# Mutating a helical minibinder against a head-to-tail adaptor

The surface that this binder covered was mostly one helix of the target, rich in threonine and glutamine, along with the loop leading into it and part of the chain's N-terminal end. The target was a head-to-tail adaptor from Micrococcaceae, and the binder was a 74-residue miniprotein that laid two helices against it.

Target sequence: MTVTIQQLATETGANAVQDATRLQEQLTAATEIVTRLTKGSTVPAAMVDRAILEAAADLWRRNKARTGVPQFDSYDGNPEPLPSLRDPHTSAYIILRPWLRPGIG

Starting binder: SNGEEDARDARFKKRQSEKAEEYSGKINSNLIKLLASDSPKERRRLRRERRKYKRLLAGLADGMRRFQARKAAQ

In silico complex, binder last:
């Protein structure tokens, strides 16, 4: 794995040392997501790294939004029409999809 | 002088950043091994080591927060 805590800190605007624990939590979760998505497929390392970084950044933004900096929240009751906070699984999948092996049926 | 204090602060921050990279790297490496392992003994060892480095990383983060708070109070 070549995605570093410094890269994630730069991508999110976080401090790599002060925020290290929270950054590491997102990096861990993103790694688990991408590892599951790429199991059984041959994906270029650069694309794996990009997917991990994007998923981790999305997780970070989701947690930040929930902990006290709500982005403009005009959606009461219908959250699925706007992609303002994307599921990290979806973000990683979009990046990885061209290389993923089709299901074997 | 301020230049000497700034240089000392820069070395401290650089060393803390290097430690954060090291600890995070250990956590990530052991995570990858853990996800690939079917051995209960190996999985237990890997989890224990990851907890160790998570604690070290948290201590590093707390230390940096205290450092920055002291500088802001000056």
């Amino acid at each position: 794995m070549t995605v570093t805590i410094q890269q994630l800190a730069t991508e999110t605007g976080a401090n790599a040392v002060q925020d290290a624990t929270r950054l590491q939590e997102q990096l861990t979760a993103a790694t688990e997501i991408v590892t599951r998505l790429t199991k059984g497929s041959t994906v270029p390392a650069a694309m794996v790294d990009r997917a991990i970084l994007e998923a981790a950044a999305d997780l970070w933004r989701r947690n930040k939004a929930r902990t006290g900096v709500p982005q403009f929240d005009s959606y009461d009751g219908n959250p699925e029409p706007l992609p303002s906070l994307r599921d990290p699984h979806t973000s990683a999948y979009i990046i990885l999809r061209p290389w993923l092996r089709p299901g074997i049926g | 002088s301020n230049g000497e204090e700034d240089a000392r602060d820069a070395r401290f921050k650089k060393r803390q950043s290097e430690k954060a990279e090291e600890y995070s790297g250990k956590i990530n490496s052991n995570l990858i091994k853990l996800l690939a392992s079917d051995s209960p003994k190996e999985r237990r060892r890997l989890r224990r080591e990851r907890r160790k480095y998570k604690r070290l990383l948290a201590g590093l983060a707390d230390g940096m927060r205290r450092f920055q708070a002291r500088k802001a109070a000056q």

Structures and outcomes alike were computed, not measured, with each sequence change judged by how a structure predictor scored the interface.

At the start, the binder's first helix ran from the target's V17, past I5 and Q24, to T35. Its second helix lay over the target's V17, Q18, A20 and Q24. A script chose the mutations, all in the binder, and each mutant was compared with the baseline, meaning the best design up to that point.

## I27G

With I27G, predicted affinity fell sharply. The binder's I27, in the first helix, had rested against the target's Q24, and with glycine there the model could not place the binder with confidence. Glycine offers no side chain to pack and tends to destabilize helices, so either effect could have been responsible.

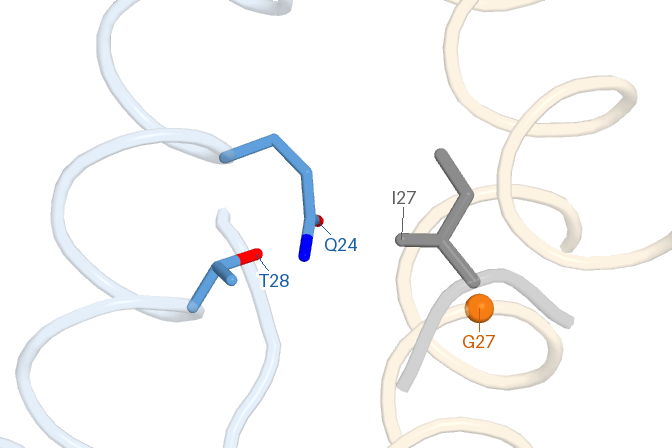
The I27G site, with the old side chain in gray, the new residue in orange and the target's Q24 and T28 in blue. Here and below, any dashes link polar atoms that lie close in one sampled model; the discussion ignores those that don't recur across predictions.

## L60D

L60D was predicted to be harmful. This second-helix leucine had only grazed the target's V17, and aspartate did the same, while the binder's N28 picked up a contact with the target's T2. Those contacts did not explain the decline. Aspartate is a poor helix former, however, and its charge may have been unwelcome near a valine.

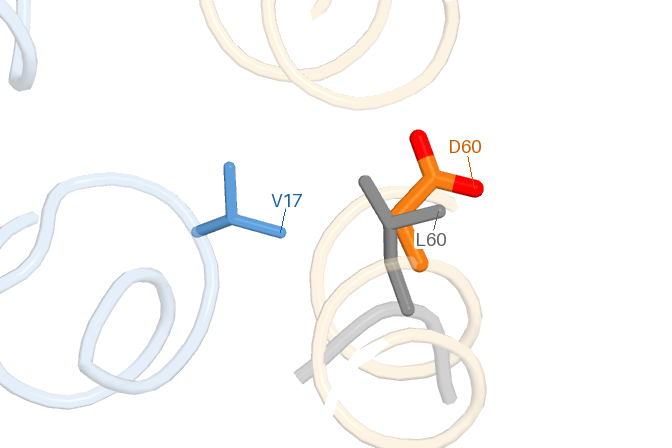
L60D beside the target's V17.

## N28Q

N28Q was far superior by the score and became the baseline. In the first helix, asparagine had leaned on the target's M1 and hydrogen-bonded to its Q24. Glutamine gave up the M1 contact, kept the bond to Q24 and added one to the target's T31. Elsewhere, the binder's R50 gained a hydrogen bond to the target's T28.

Glutamine carries the same amide as asparagine on a chain one methylene longer. That extra reach probably let it bridge polar side chains two turns apart on the target helix.

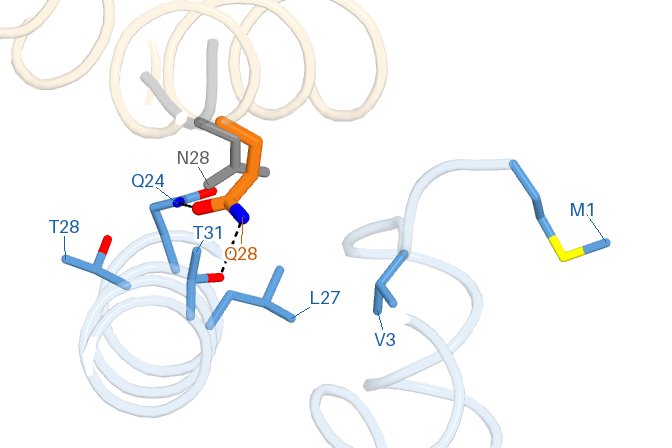
N28Q among the target's M1, V3, Q24, L27, T28 and T31.

## L57F

L57F, made on the new baseline, lowered predicted affinity steeply. From the second helix, leucine had packed against the target's A20 and Q24, and the phenylalanine mutant had no reliable placement. Both residues are hydrophobic, which suggested a problem of shape: a rigid, flat ring may not have fitted where a branched aliphatic chain did.

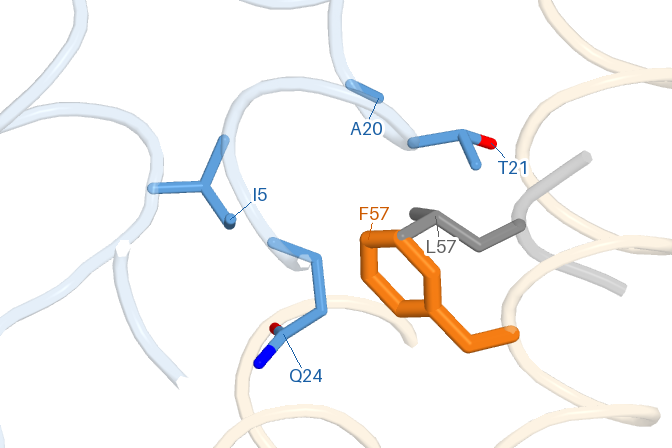
L57F with the target's I5, A20, T21 and Q24.

## R65L

The model rated R65L as very harmful. The binder's R65, in the second helix, had lain along the target's Q18 and hydrogen-bonded to its backbone. With leucine, the binding arrangement became uncertain. Leucine is shorter and has no side-chain donor, so it presumably could not replace arginine's hold on this loop.

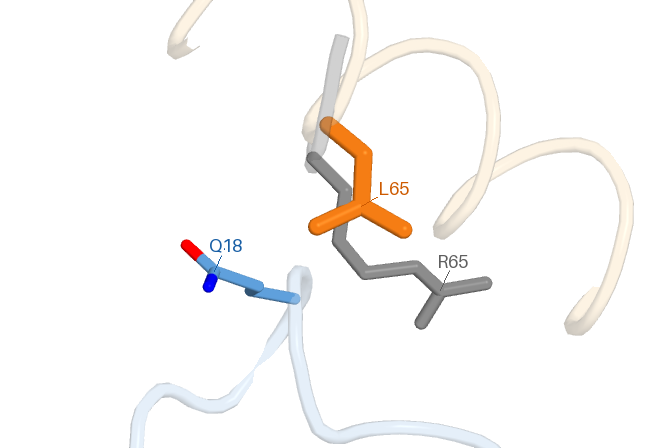
R65L near the target's Q18, with the mutant laid onto the earlier design's pose.

## L57Y

By the score, L57Y was far inferior. As with phenylalanine, leucine's packing on the target's A20 and Q24 gave way to a complex the model could not settle. A hydroxyl that might have bonded to a polar neighbor brought no rescue, consistent with an aromatic ring being too bulky here.

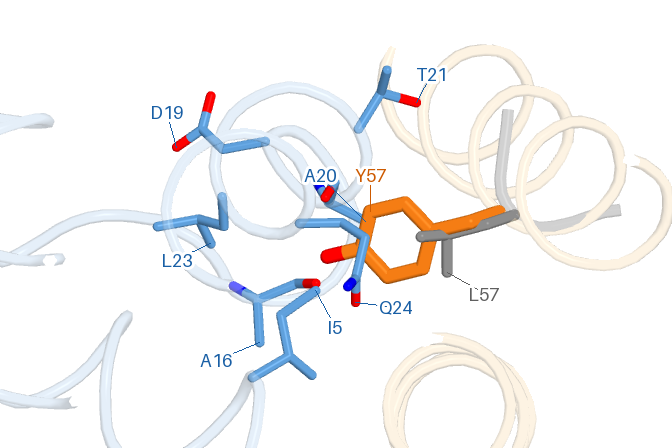
L57Y overlaid on the earlier design's pose, with target residues including I5, A20, T21 and Q24.

## L31N

Predicted affinity dropped a long way with L31N. The binder's L31 had sat against the target's T28 and T31, and the asparagine mutant yielded no trustworthy complex. Threonine has a methyl group as well as a hydroxyl, so neighboring threonines can make a good surface for a leucine. A small amide probably covered that surface poorly.

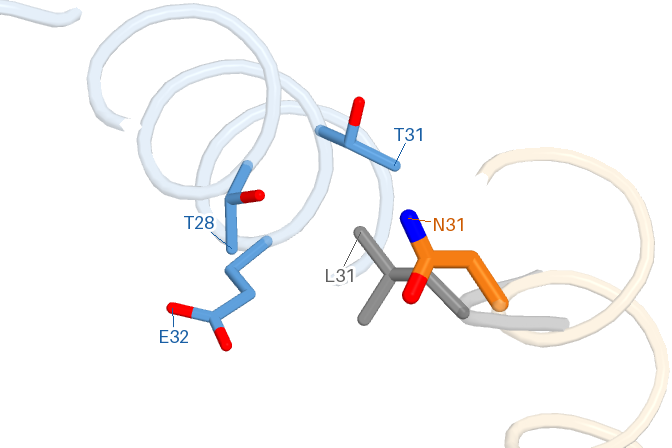
L31N placed on the earlier design's pose, next to the target's T28, T31 and E32.

## L35R

L35R was predicted to do substantial harm. One turn farther along the first helix, the binder's L35 had packed on the target's T35. Arginine might in principle have paired with the target's nearby E32, but no dependable pose emerged. A long, charged chain seemed a poor substitute for compact nonpolar packing.

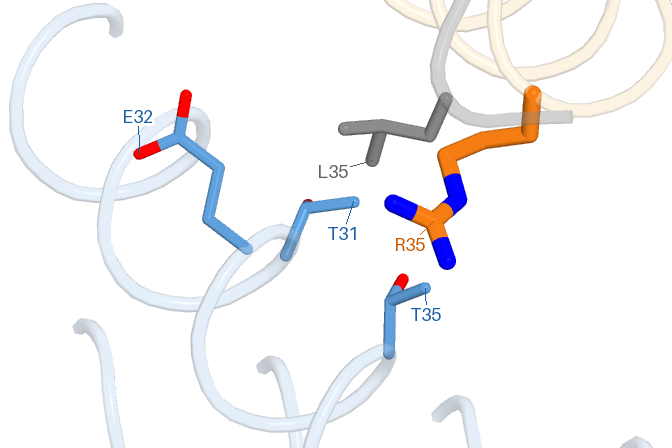
L35R superimposed on the earlier design's pose, with the target's T31, E32 and T35.

## L35N

L35N scored far below the baseline. Asparagine still touched the target's T35, as leucine had, and the binder's A61 gained a contact with the target's Q18. However, the hydrogen bond from the binder's R50 to the target's T28 disappeared. Touching T35 was evidently not enough, and the nonpolar character of the contact probably mattered.

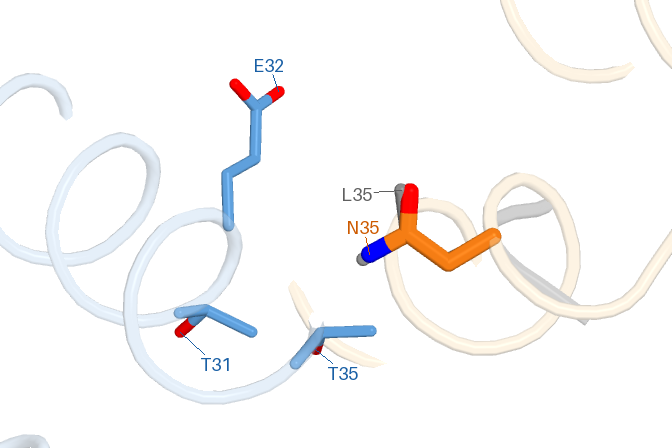
L35N facing the target's T31, E32 and T35.

## L35D

For L35D, too, predicted affinity fell greatly. Aspartate kept leucine's contact with the target's T35, and again the binder's R50 lost its bond to the target's T28. Repulsion from the target's E32 may have contributed, but neutral asparagine had also fared badly, so the loss of leucine's packing was the simpler inference.

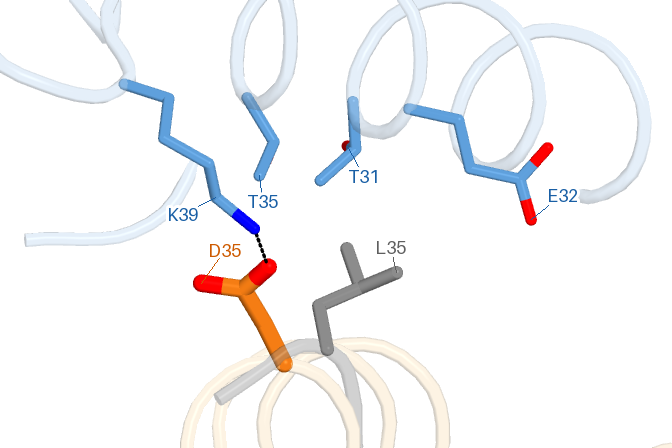
L35D with the target's T31, E32, T35 and K39.

## A61E

A61E came out as strongly harmful in the prediction. This second-helix alanine had only brushed the target's V17, Q18, A20 and T21. Glutamate packed against Q18 and T21 and hydrogen-bonded to T21, while the binder's R65 lost its packing on Q18. The new contacts thus brought no net benefit. The larger, charged side chain may have crowded a spot where the binder needed to lie close.

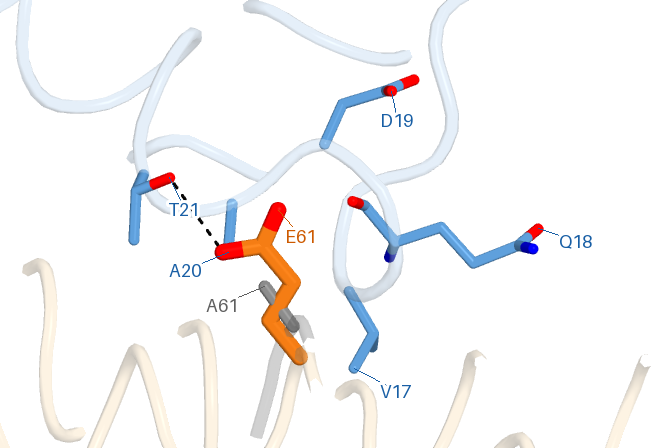
A61E and the target's V17, Q18, D19, A20 and T21.

## Q16M

Q16M was inferior by the score. Glutamine and methionine both packed against the target's V17 from the first helix, and in the mutant the binder's A61 also met the target's Q18. Methionine would seem a natural partner for valine, and the contacts left the decline unexplained.

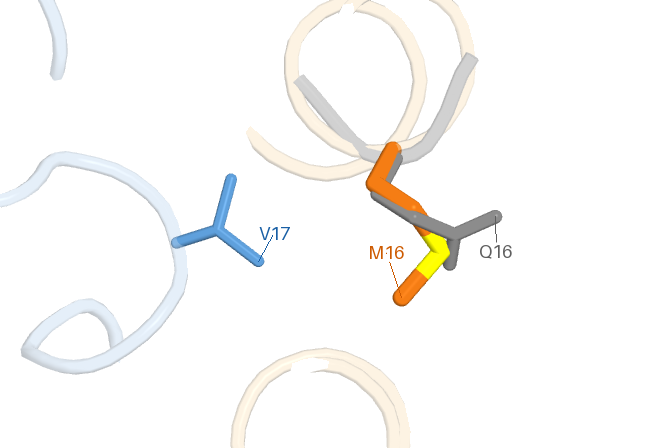
Q16M next to the target's V17.

## S24K

S24K sent predicted affinity sharply down. The binder's S24, in the first helix, had nestled against the target's I5 while hydrogen-bonding to its Q24. With lysine, the model found no convincing way to dock the binder. A site where serine could do both jobs probably had little room for a long, charged chain.

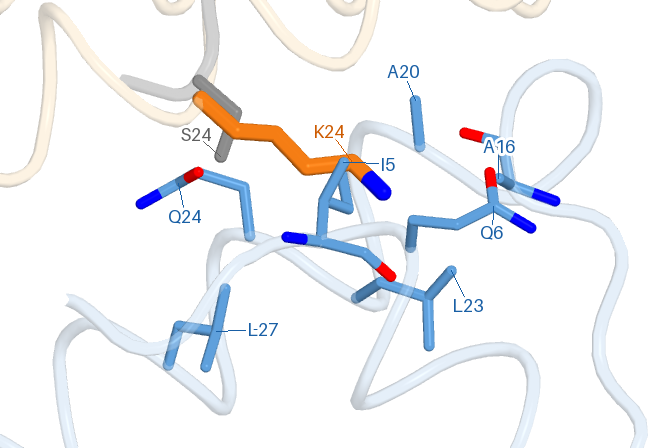
S24K set onto the earlier design's pose, among target residues including I5, A20, Q24 and L27.

## R65F

The prediction for R65F was one of severe harm. Arginine had supplied packing and a backbone hydrogen bond at the target's Q18, whereas phenylalanine left the binder's position in doubt. Together with the leucine mutant, this suggested that hydrophobic bulk could not stand in for a long, flexible chain with a polar tip.

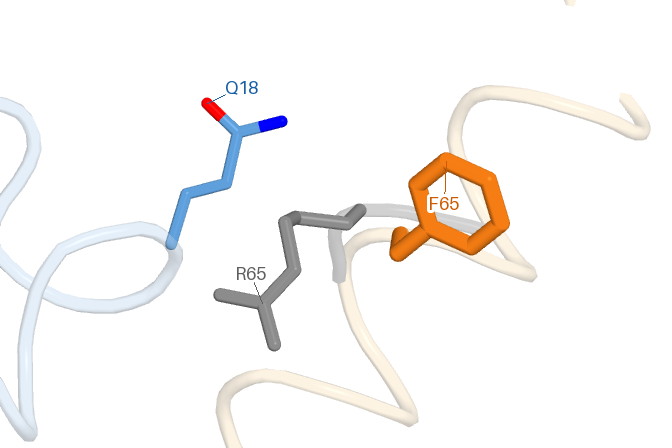
R65F beside the target's Q18.

## Q28R

Q28R proved much inferior by the score. The binder's Q28 had hydrogen-bonded to the target's Q24 and T31, and the arginine mutant could not be positioned reliably. Arginine is longer and charged, and its side chain donates hydrogen bonds without accepting them. With asparagine apparently too short, this site seemed to favor an amide at just glutamine's reach.

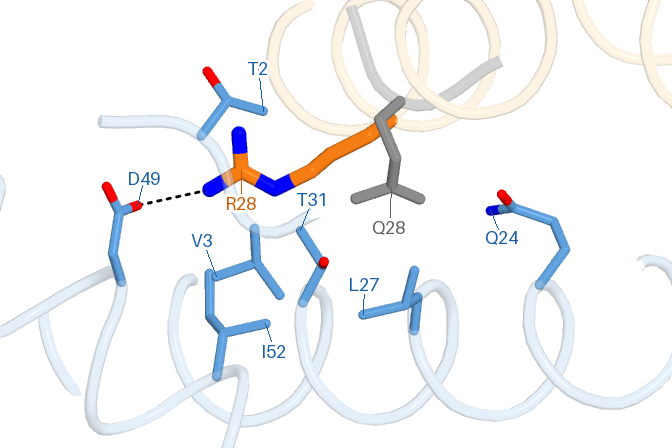
Q28R with target residues including V3, Q24, L27 and T31.

## L35Y

A large fall in predicted affinity followed L35Y. Where leucine had rested on the target's T35, tyrosine gave no credible complex. Charged, small polar and aromatic replacements had now all done badly, pointing to a preference for a medium-sized aliphatic side chain.

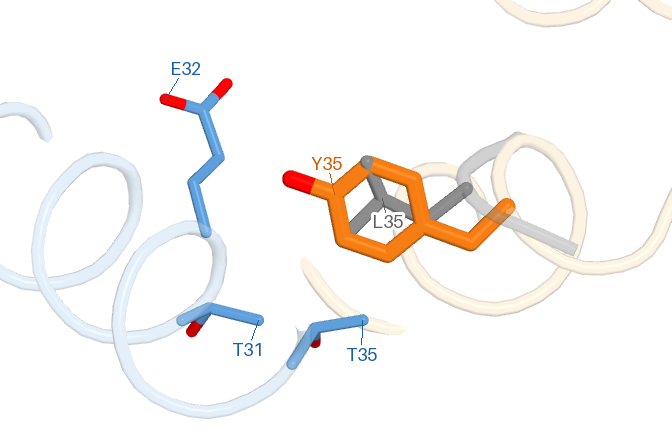
L35Y mapped onto the earlier design's pose, near the target's T31, E32 and T35.

## S24T

S24T was predicted to be very harmful. Threonine retained the hydroxyl with which serine had bonded to the target's Q24, yet the model lost confidence in the pose. Its extra methyl may have been too much beside the target's I5, and branching close to the backbone is also less favorable in a helix. As with lysine, a tight space was a plausible explanation.

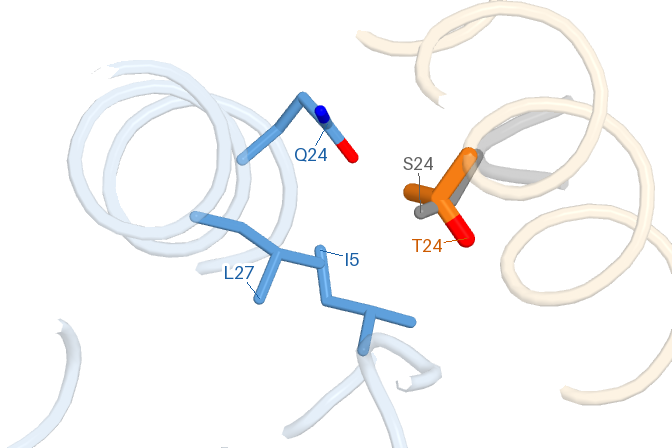
S24T among the target's I5, Q24 and L27.

## L57G

L57G ranked far beneath the baseline by the score. It removed the side chain that had packed on the target's A20 and Q24, and no well-defined complex remained. Glycine probably left a gap and may have loosened the second helix. Since the aromatic mutants had also done poorly, leucine appeared to be about the size this site needed.

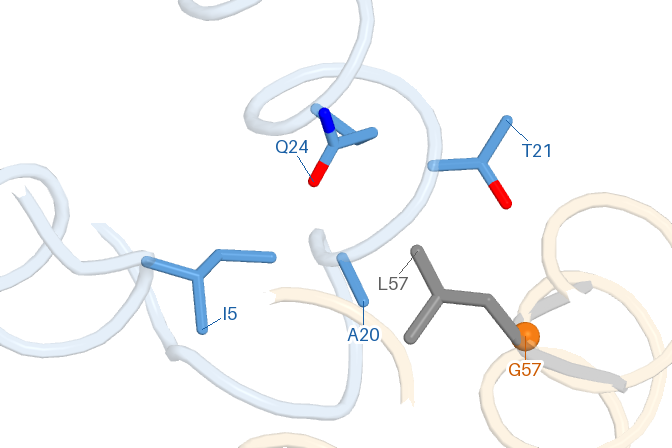
L57G laid over the earlier design's pose, with the target's I5, A20, T21 and Q24.

## E21Q

With E21Q, predicted affinity rose, and the mutant became the baseline. In the preceding baseline, this first-helix glutamate had only skimmed the target's T4, I5 and Q6, and glutamine did likewise, so the contacts did not account for the gain. The mutation removed a negative charge while keeping nearly the same shape, which may have made it cheaper to partly shield the side chain from water.

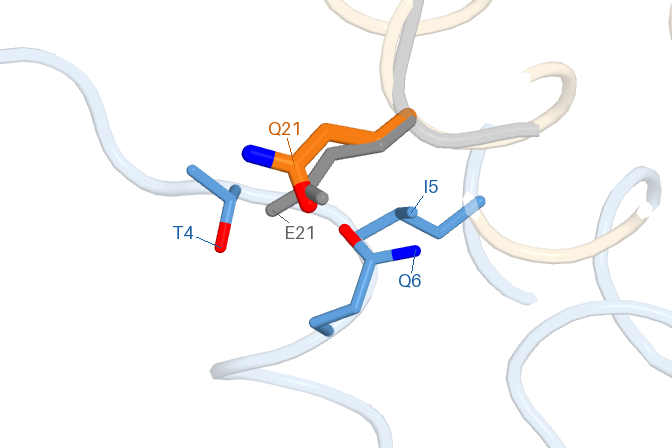
E21Q alongside the target's T4, I5 and Q6.

## The design carrying N28Q+E21Q

The best design overall carried N28Q+E21Q. It was far superior to the start by the score, and its interface was predicted with confidence.

Final binder: SNGEEDARDARFKKRQSEKAQEYSGKIQSNLIKLLASDSPKERRRLRRERRKYKRLLAGLADGMRRFQARKAAQ

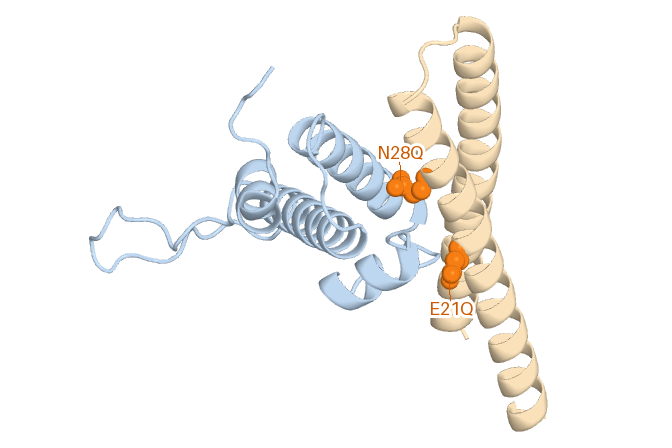
The whole final complex, with the target in pale blue, the binder in pale orange and the side chains changed by N28Q+E21Q as orange spheres.

## What this target wanted

The predictions favored a close fit around the target's Q24, which met the binder's S24, I27, Q28 and L57. That meant a small serine at binder position 24, a packing side chain such as isoleucine at 27, and leucine at 57. At 28 they favored glutamine, bridging the target's Q24 and T31.

Along the target's threonines, the favored binder residues were L31 and L35, with R50 hydrogen-bonding to the target's T28. At the target's V17 and Q18, the interface rested on the binder's Q16, M64 and R65, although R65 kept only its packing in the final model. R50 and M64 were never mutated, so their importance remained untested. Among the lighter contacts, the model preferred a small alanine at binder position 61 and neutral glutamine at 21.

On the binder, the predictions argued against glycine at 27 or 57, aromatic rings at 35, 57 or 65, and polar replacements for the leucines at 31 and 35. They also disfavored larger side chains at 24, arginine at 28, leucine at 65, methionine at 16, and acidic residues at 60 or 61. Overall, they favored aliphatic packing of the proper size, with neutral amides placed where they could reach the target's polar side chains.